Student: The target is prefoldin subunit alpha from Candidatus Verstraetearchaeota. Its site mixes small, nonpolar helical side chains with charged ones and borders a strand. How can a 76-residue minibinder cover the greasy parts while accommodating the charges?
The target sequence is: MSSSPRPTKPLTPKEELDPLLVEFSNLKAYADVLRQQIEFTTGALAELTLSKASLYEIKNREGKAETLIHIGAGNYIKAFLQDVKTVVVGVGSGISIEKSIDTAISDIEDRIKKAQMQISSLQNQYLQVAARLDQLQVRIDQLYSQIEVSNRTPK
The starting binder is: EETVAEAENEEEARRVIEAAIASVKASGEANRVYVLRLRYKDKDGKDVVTILLILATENPDGSIKYTFRMVILSKQ

This is the structural model for those sequences.
């Protein structure tokens, strides 16, 4: 509940404290969400980076190479790439399309740029939330101290 | 970040890989992607490239988790 205009008398420390505790709790949860999103996006960037490097090397070898395919549990089998000209590229939601190696590399480069921008944006948001949490912590501590002073036992 | 390196043989390549992993761990940086592209010759004299990906992510307690991925390509 809010009023417009402001209350006619100042909030007590206890009245000021409750909204700050709610805000602190909500922002702490949001900071955790941001941290998880940074981790997820950094993992996606890693996968894109490996994919780009691999395709670049396959292209430089004119689509011909011997490689190792991981089949689980640390076991690998040899495979021969005979004339790789195209790549089956995931475009989200389990859907894949076939593209030339050059097109796939270009698309991956764009996705890397977007992931890097998103990580930067998330990091900036995280820093802002962390700064606000620090401010709230200081004010919350001040209010608890004020409450303790007013609660001292009378003679 | 990407590092390109060369080694004479498989034994040197292993040492280069181990040094790269140690260097990344010593940096102590989280939420980072590192790539080593390493060229060498195998025991049969074939040209090999190994692409090592190192993903550093921060755990909730502040420690760093390292995840490794590798792609190996050699001449037919």
């Amino acid at each position: 509940m809010s009023s417009s205009p402001r209350p006619t008398k100042p909030l007590t420390p206890k009245e000021e404290l409750d909204p700050l505790l709610v805000e602190f709790s909500n922002l702490k949860a949001y900071a955790d969400v941001l941290r998880q999103q940074i981790e997820f996006t950094t993992g996606a960037l890693a996968e894109l980076t490996l994919s780009k490097a691999s395709l670049y090397e396959i292209k430089n070898r004119e689509g011909k190479a011997e490689t190792l395919i991981h089949i689980g549990a640390g076991n690998y089998i040899k495979a021969f790439l005979q004339d790789v000209k195209t790549v089956v590229v995931g475009v989200g939601s389990g859907i894949s399309i076939e593209k030339s190696i050059d097109t796939a590399i270009s698309d991956i480069e764009d996705r890397i740029k977007k992931a890097q921008m998103q990580i930067s944006s998330l990091q900036n948001q995280y820093l802002q939330v962390a700064a606000r949490l620090d401010q709230l912590q200081v004010r919350i501590d001040q209010l608890y101290s004020q409450i303790e002073v007013s609660n001292r036992t009378p003679k | 970040e990407e590092t390109v390196a060369e080694a004479e043989n498989e034994e040197e390549a292993r040492r280069v890989i181990e040094a790269a992993i140690a260097s990344v761990k010593a940096s102590g940086e989280a939420n980072r992607v590192y790539v080593l592209r390493l060229r060498y010759k195998d025991k049969d004299g074939k040209d090999v490239v190994t692409i090592l990906l190192i993903l550093a992510t921060e755990n909730p307690d502040g420690s760093i988790k390292y995840t490794f991925r590798m792609v190996i390509l050699s001449k037919q």

Tutor: It begins by laying a sheet across the helical surface. Binder V33, L53 and L55 gather around target A46, arginines pair with target E47 and E57, and binder S74 makes backbone hydrogen bonds with target E66. All structures and binding effects here are predicted by computer, not measured in a laboratory.

Student: Each variant is compared with the parent, the best design so far. What does V71->I/L73->F do in the binder's fourth strand?

Tutor: Computed binding goes up, and this becomes the parent. I71 touches target L50, as valine did. F73 keeps leucine's contacts with target E57 and I58, gives up A65, and adds S54, R61 and T67. The broad ring plausibly covers this patch better, though the pair cannot separate the two effects. Binder D47 also gains a salt bridge to target R61, while binder R39 loses one to E57.

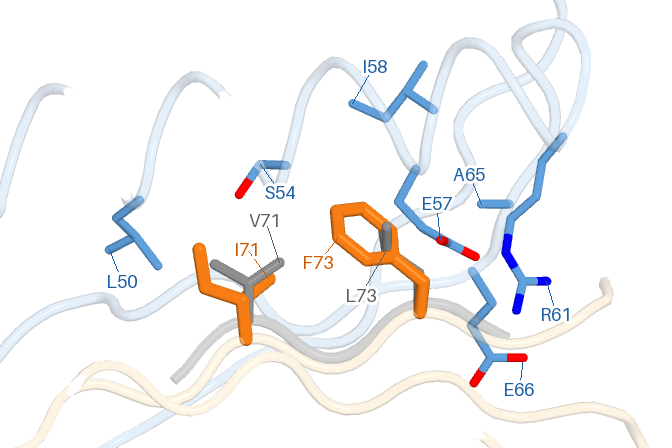
V71->I/L73->F near target L50, S54, E57, I58 and R61, with old side chains gray, new ones orange and target residues blue. Only one of the repeated predictions is pictured each time, with dashes for its possible hydrogen bonds; the text counts only contacts that most of the models share.

Student: What about P60->A, in a binder loop?

Tutor: Computed binding holds steady, so the parent stays. Proline rests against target R35, which alanine only grazes, and the D47 salt bridge disappears. Neither contact seems essential.

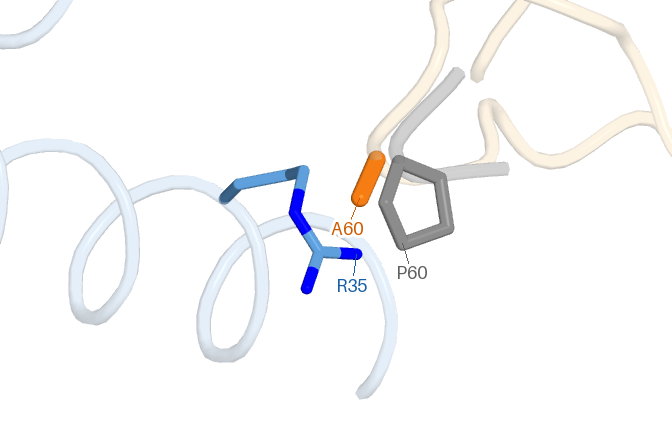
P60->A beside target R35.

Student: And L53->I/F73->Y, in the third and fourth strands?

Tutor: Computed binding goes down sharply. I53 meets target A46, T49 and L50 just as leucine does, and Y73 keeps the ring's contacts while adding a hydrogen bond to target S54. The contacts don't explain the drop. Burying a hydroxyl may be costly, or isoleucine's branching may fit poorly, but neither substitution can be blamed individually.

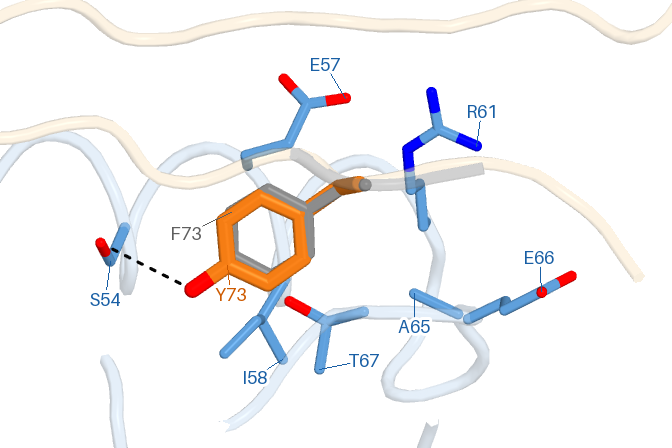
F73->Y among target S54, E57, I58, R61 and T67.

Student: How does R69->K fare in the fourth strand?

Tutor: It leaves computed binding about the same. Like arginine, lysine forms a salt bridge with target E47 and lies against L50. Either positive charge on a long hydrocarbon stem appears to serve.

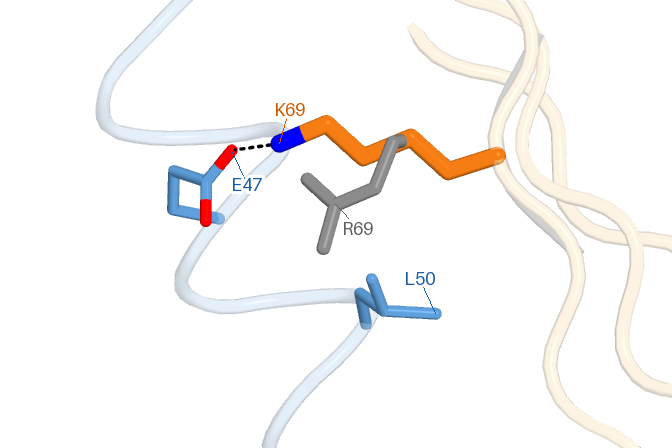
R69->K with target E47 and L50.

Student: What happens with L53->Q/Q76->S?

Tutor: Down goes computed binding. Q53 hydrogen-bonds to target T49 and the backbone of A46, but binder V35 loses touch with T49. At the binder's tail, S76 contacts target A65, where glutamine skimmed E66 and F80. My inference is that an amide poorly replaces leucine on this largely nonpolar patch, though both positions change together.

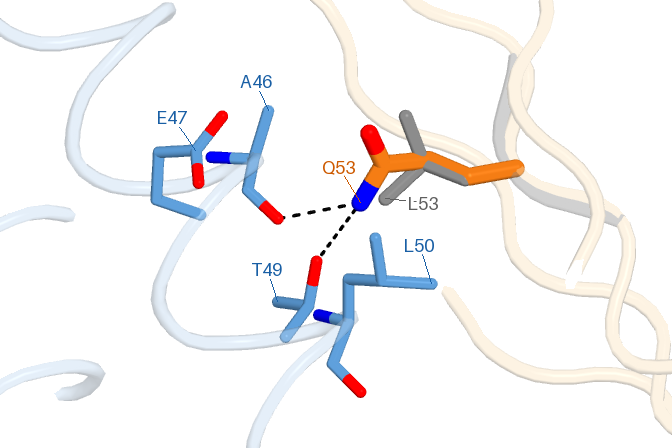
L53->Q near target A46, E47, T49 and L50.

Student: What does Q76->M do at that tail?

Tutor: Computed binding hardly moves. Methionine settles against target K64, A65, E66 and F80, far more contact than glutamine makes. A chain end may be too mobile to profit from it.

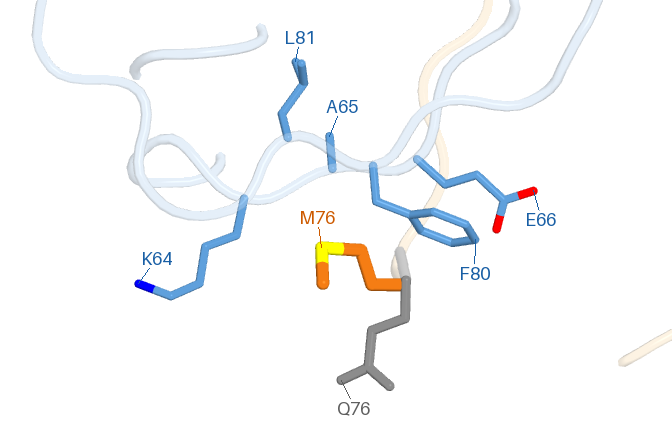
Q76->M near target K64, A65, E66 and F80.

Student: And Q76->S alone?

Tutor: There is no real change in computed binding. Serine, like glutamine, only brushes target E66 and F80. This points to L53->Q as the likelier cause of the earlier pair's decline.

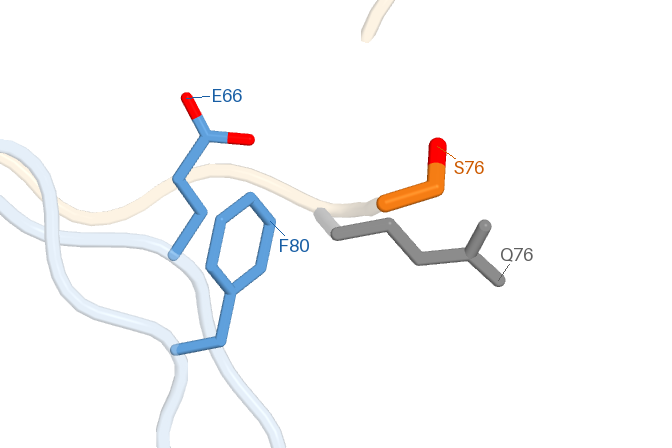
Q76->S beside target E66 and F80.

Student: What about R32->Y in the second strand?

Tutor: Computed binding stays level. Both side chains have only glancing contact with target T42, so trading a charge for a ring probably gives the target little to respond to.

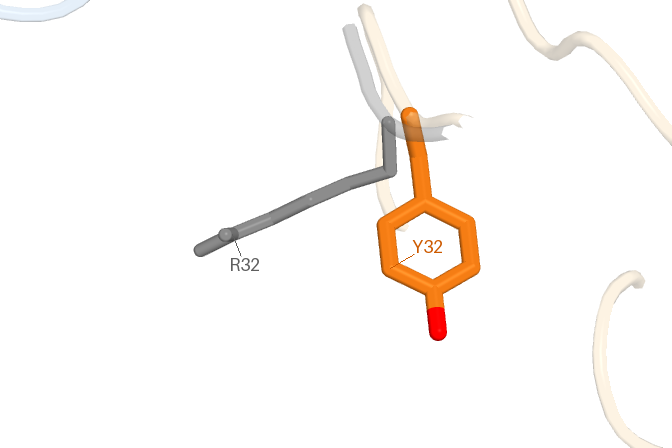
R32->Y, with no target residue close enough to be drawn.

Student: How about R37->Y/L55->K, in the second and third strands?

Tutor: The pair leaves computed binding much as it was. Y37 leans on target A53, which arginine scarcely reaches in this parent. K55 retains leucine's contacts with target T42 and A46, perhaps because its hydrocarbon stem can stand in for leucine.

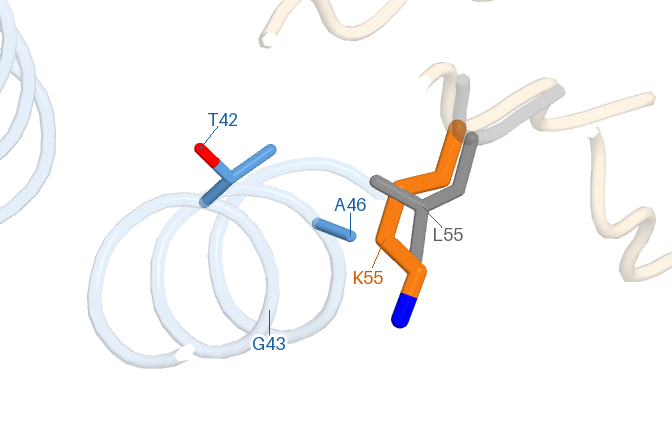
L55->K near target T42, G43 and A46.

Student: What does V35->L do in the second strand?

Tutor: Computed binding goes up, making this the new parent, with I71 and F73 carried along. Valine touches target T49, whereas leucine spans T49 and A53. Binder L55 also picks up target G43. Alanine's small side chain leaves room above the helix, and the longer leucine probably fills it.

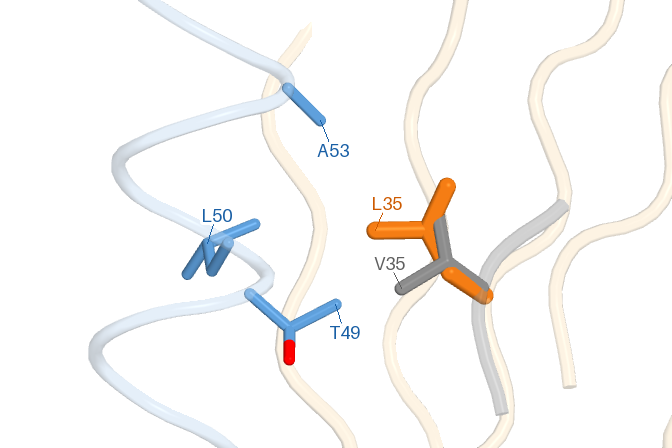
V35->L near target T49, L50 and A53.

Student: On that parent, what comes of L53->V/S74->V?

Tutor: Computed binding goes down. The shorter V53 keeps target A46 and L50 but no longer reaches T49. V74 preserves serine's backbone hydrogen bonds to target R61 and E66 and adds contact with E66. The lost reach could matter, but this pair cannot show which substitution is responsible.

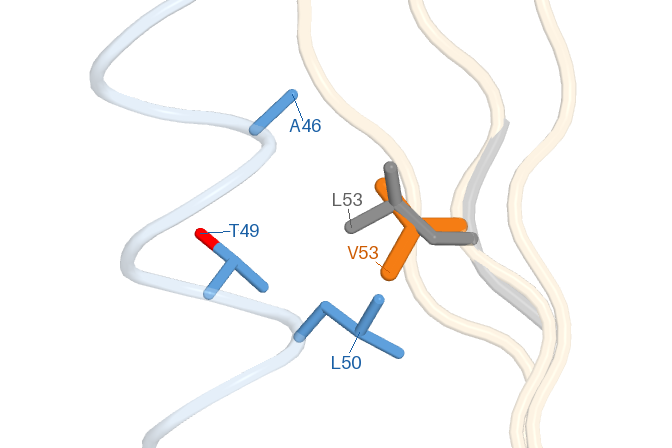
L53->V near target A46, T49 and L50.

Student: What if I71->V restores the starting residue?

Tutor: Computed binding is essentially unchanged, and the parent keeps I71. Both residues touch target L50. The extra carbon seems dispensable, suggesting that F73 supplied most of the first variant's gain.

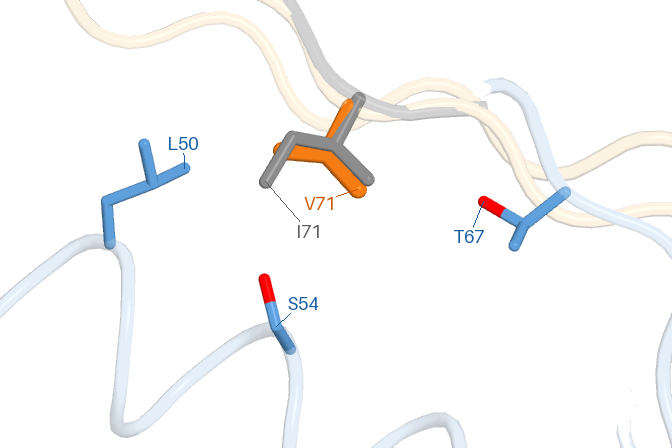
I71->V near target L50, S54 and T67.

Student: And S74->V/K75->D, where the fourth strand runs into the tail?

Tutor: Together they leave computed binding about level. V74 keeps the backbone pairing with target E66 but loses the hydrogen bond to R61. D75 forms a salt bridge with that arginine, which the like-charged lysine hardly approached. A loss and a gain may be cancelling.

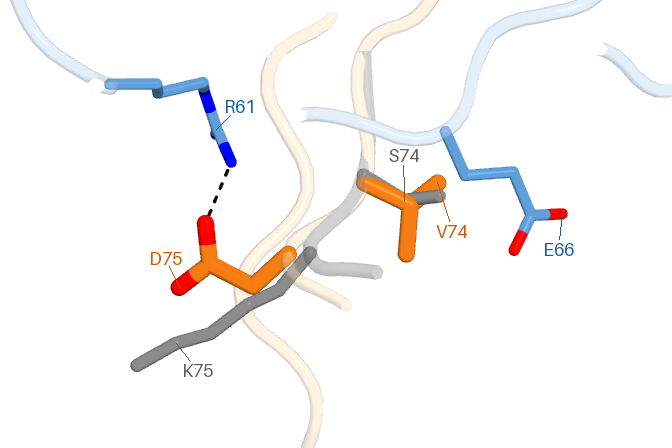
S74->V/K75->D with target R61 and E66.

Student: What does S74->V do by itself?

Tutor: It sends computed binding down. Valine presses against target E66 and keeps the backbone pairing, but the hydrogen bond to R61 goes. That bond survives in L53->V/S74->V, which also declines, so its loss may not be the whole explanation. Small, polar serine probably suits these charged neighbors better, and D75 may have compensated in the previous variant.

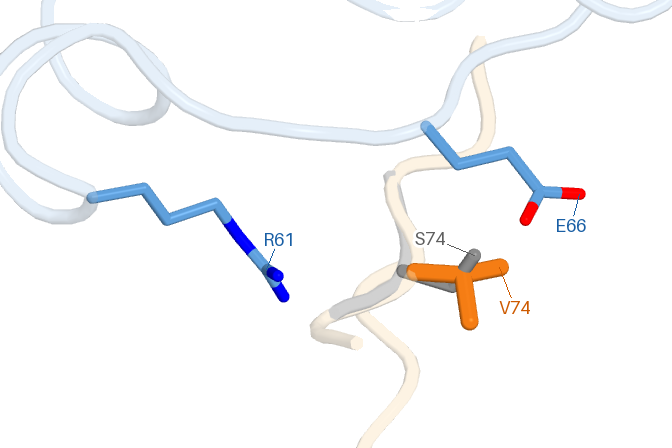
S74->V alone, with target R61 and E66.

Student: What about R37->I/L53->V?

Tutor: Computed binding shows little difference. In this parent R37 forms a salt bridge with target E57, while I37 makes no lasting contact. Binder R39 takes over that bridge, though it also comes near the like-charged target R61. V53 again loses T49, so that contact seems expendable here, and S74->V may well account for the decline of L53->V/S74->V.

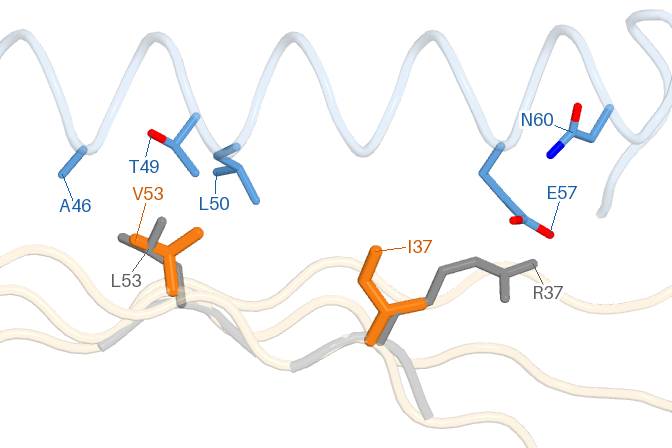
R37->I/L53->V near target A46, T49, L50, E57 and N60.

Student: How does V49->A/S74->V turn out?

Tutor: Computed binding goes down. In the third strand, A49 still touches target E57, as valine does. V74 again contacts target E66 and loses the bond to R61. Since S74->V alone is unfavorable, the alanine's own effect is unclear.

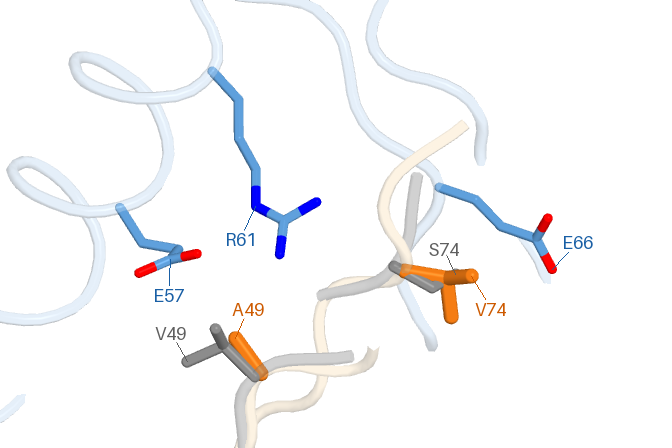
V49->A/S74->V near target E57, R61 and E66.

Student: Which design is best overall?

Tutor: The one carrying V35->L/V71->I/L73->F. Its computed binding is far above the starting design's, and its interface is predicted with confidence.
Its sequence is: EETVAEAENEEEARRVIEAAIASVKASGEANRVYLLRLRYKDKDGKDVVTILLILATENPDGSIKYTFRMIIFSKQ

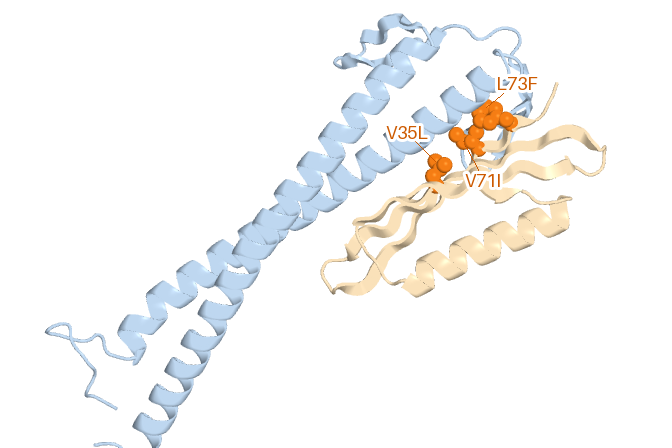
The final complex, with the target pale blue, the binder pale orange and side chains that differ from the start as orange spheres.

Student: So what does this target want from a binder?

Tutor: The predictions favor a sheet with nonpolar side chains that reach across the helical surface. That means leucine at binder 35 over target T49 and A53, and phenylalanine at 73 against target S54, E57, I58, R61 and T67. Between them, leucine at 53 covers target A46, T49 and L50, with valine tolerated in one pairing, and either isoleucine or valine at 71 meets L50.

Around that core, the favored design has a positive charge at binder 69 for target E47, an arginine available to target E57, and serine at 74, whose backbone pairs with target E66. Binder positions 32, 60 and 76 seem permissive.

The predictions argue against valine at 74 without a compensating change, probably against glutamine at 53, and strongly against combining I53 with Y73. An added hydrogen bond or extra contact at the tail does not by itself promise higher computed binding.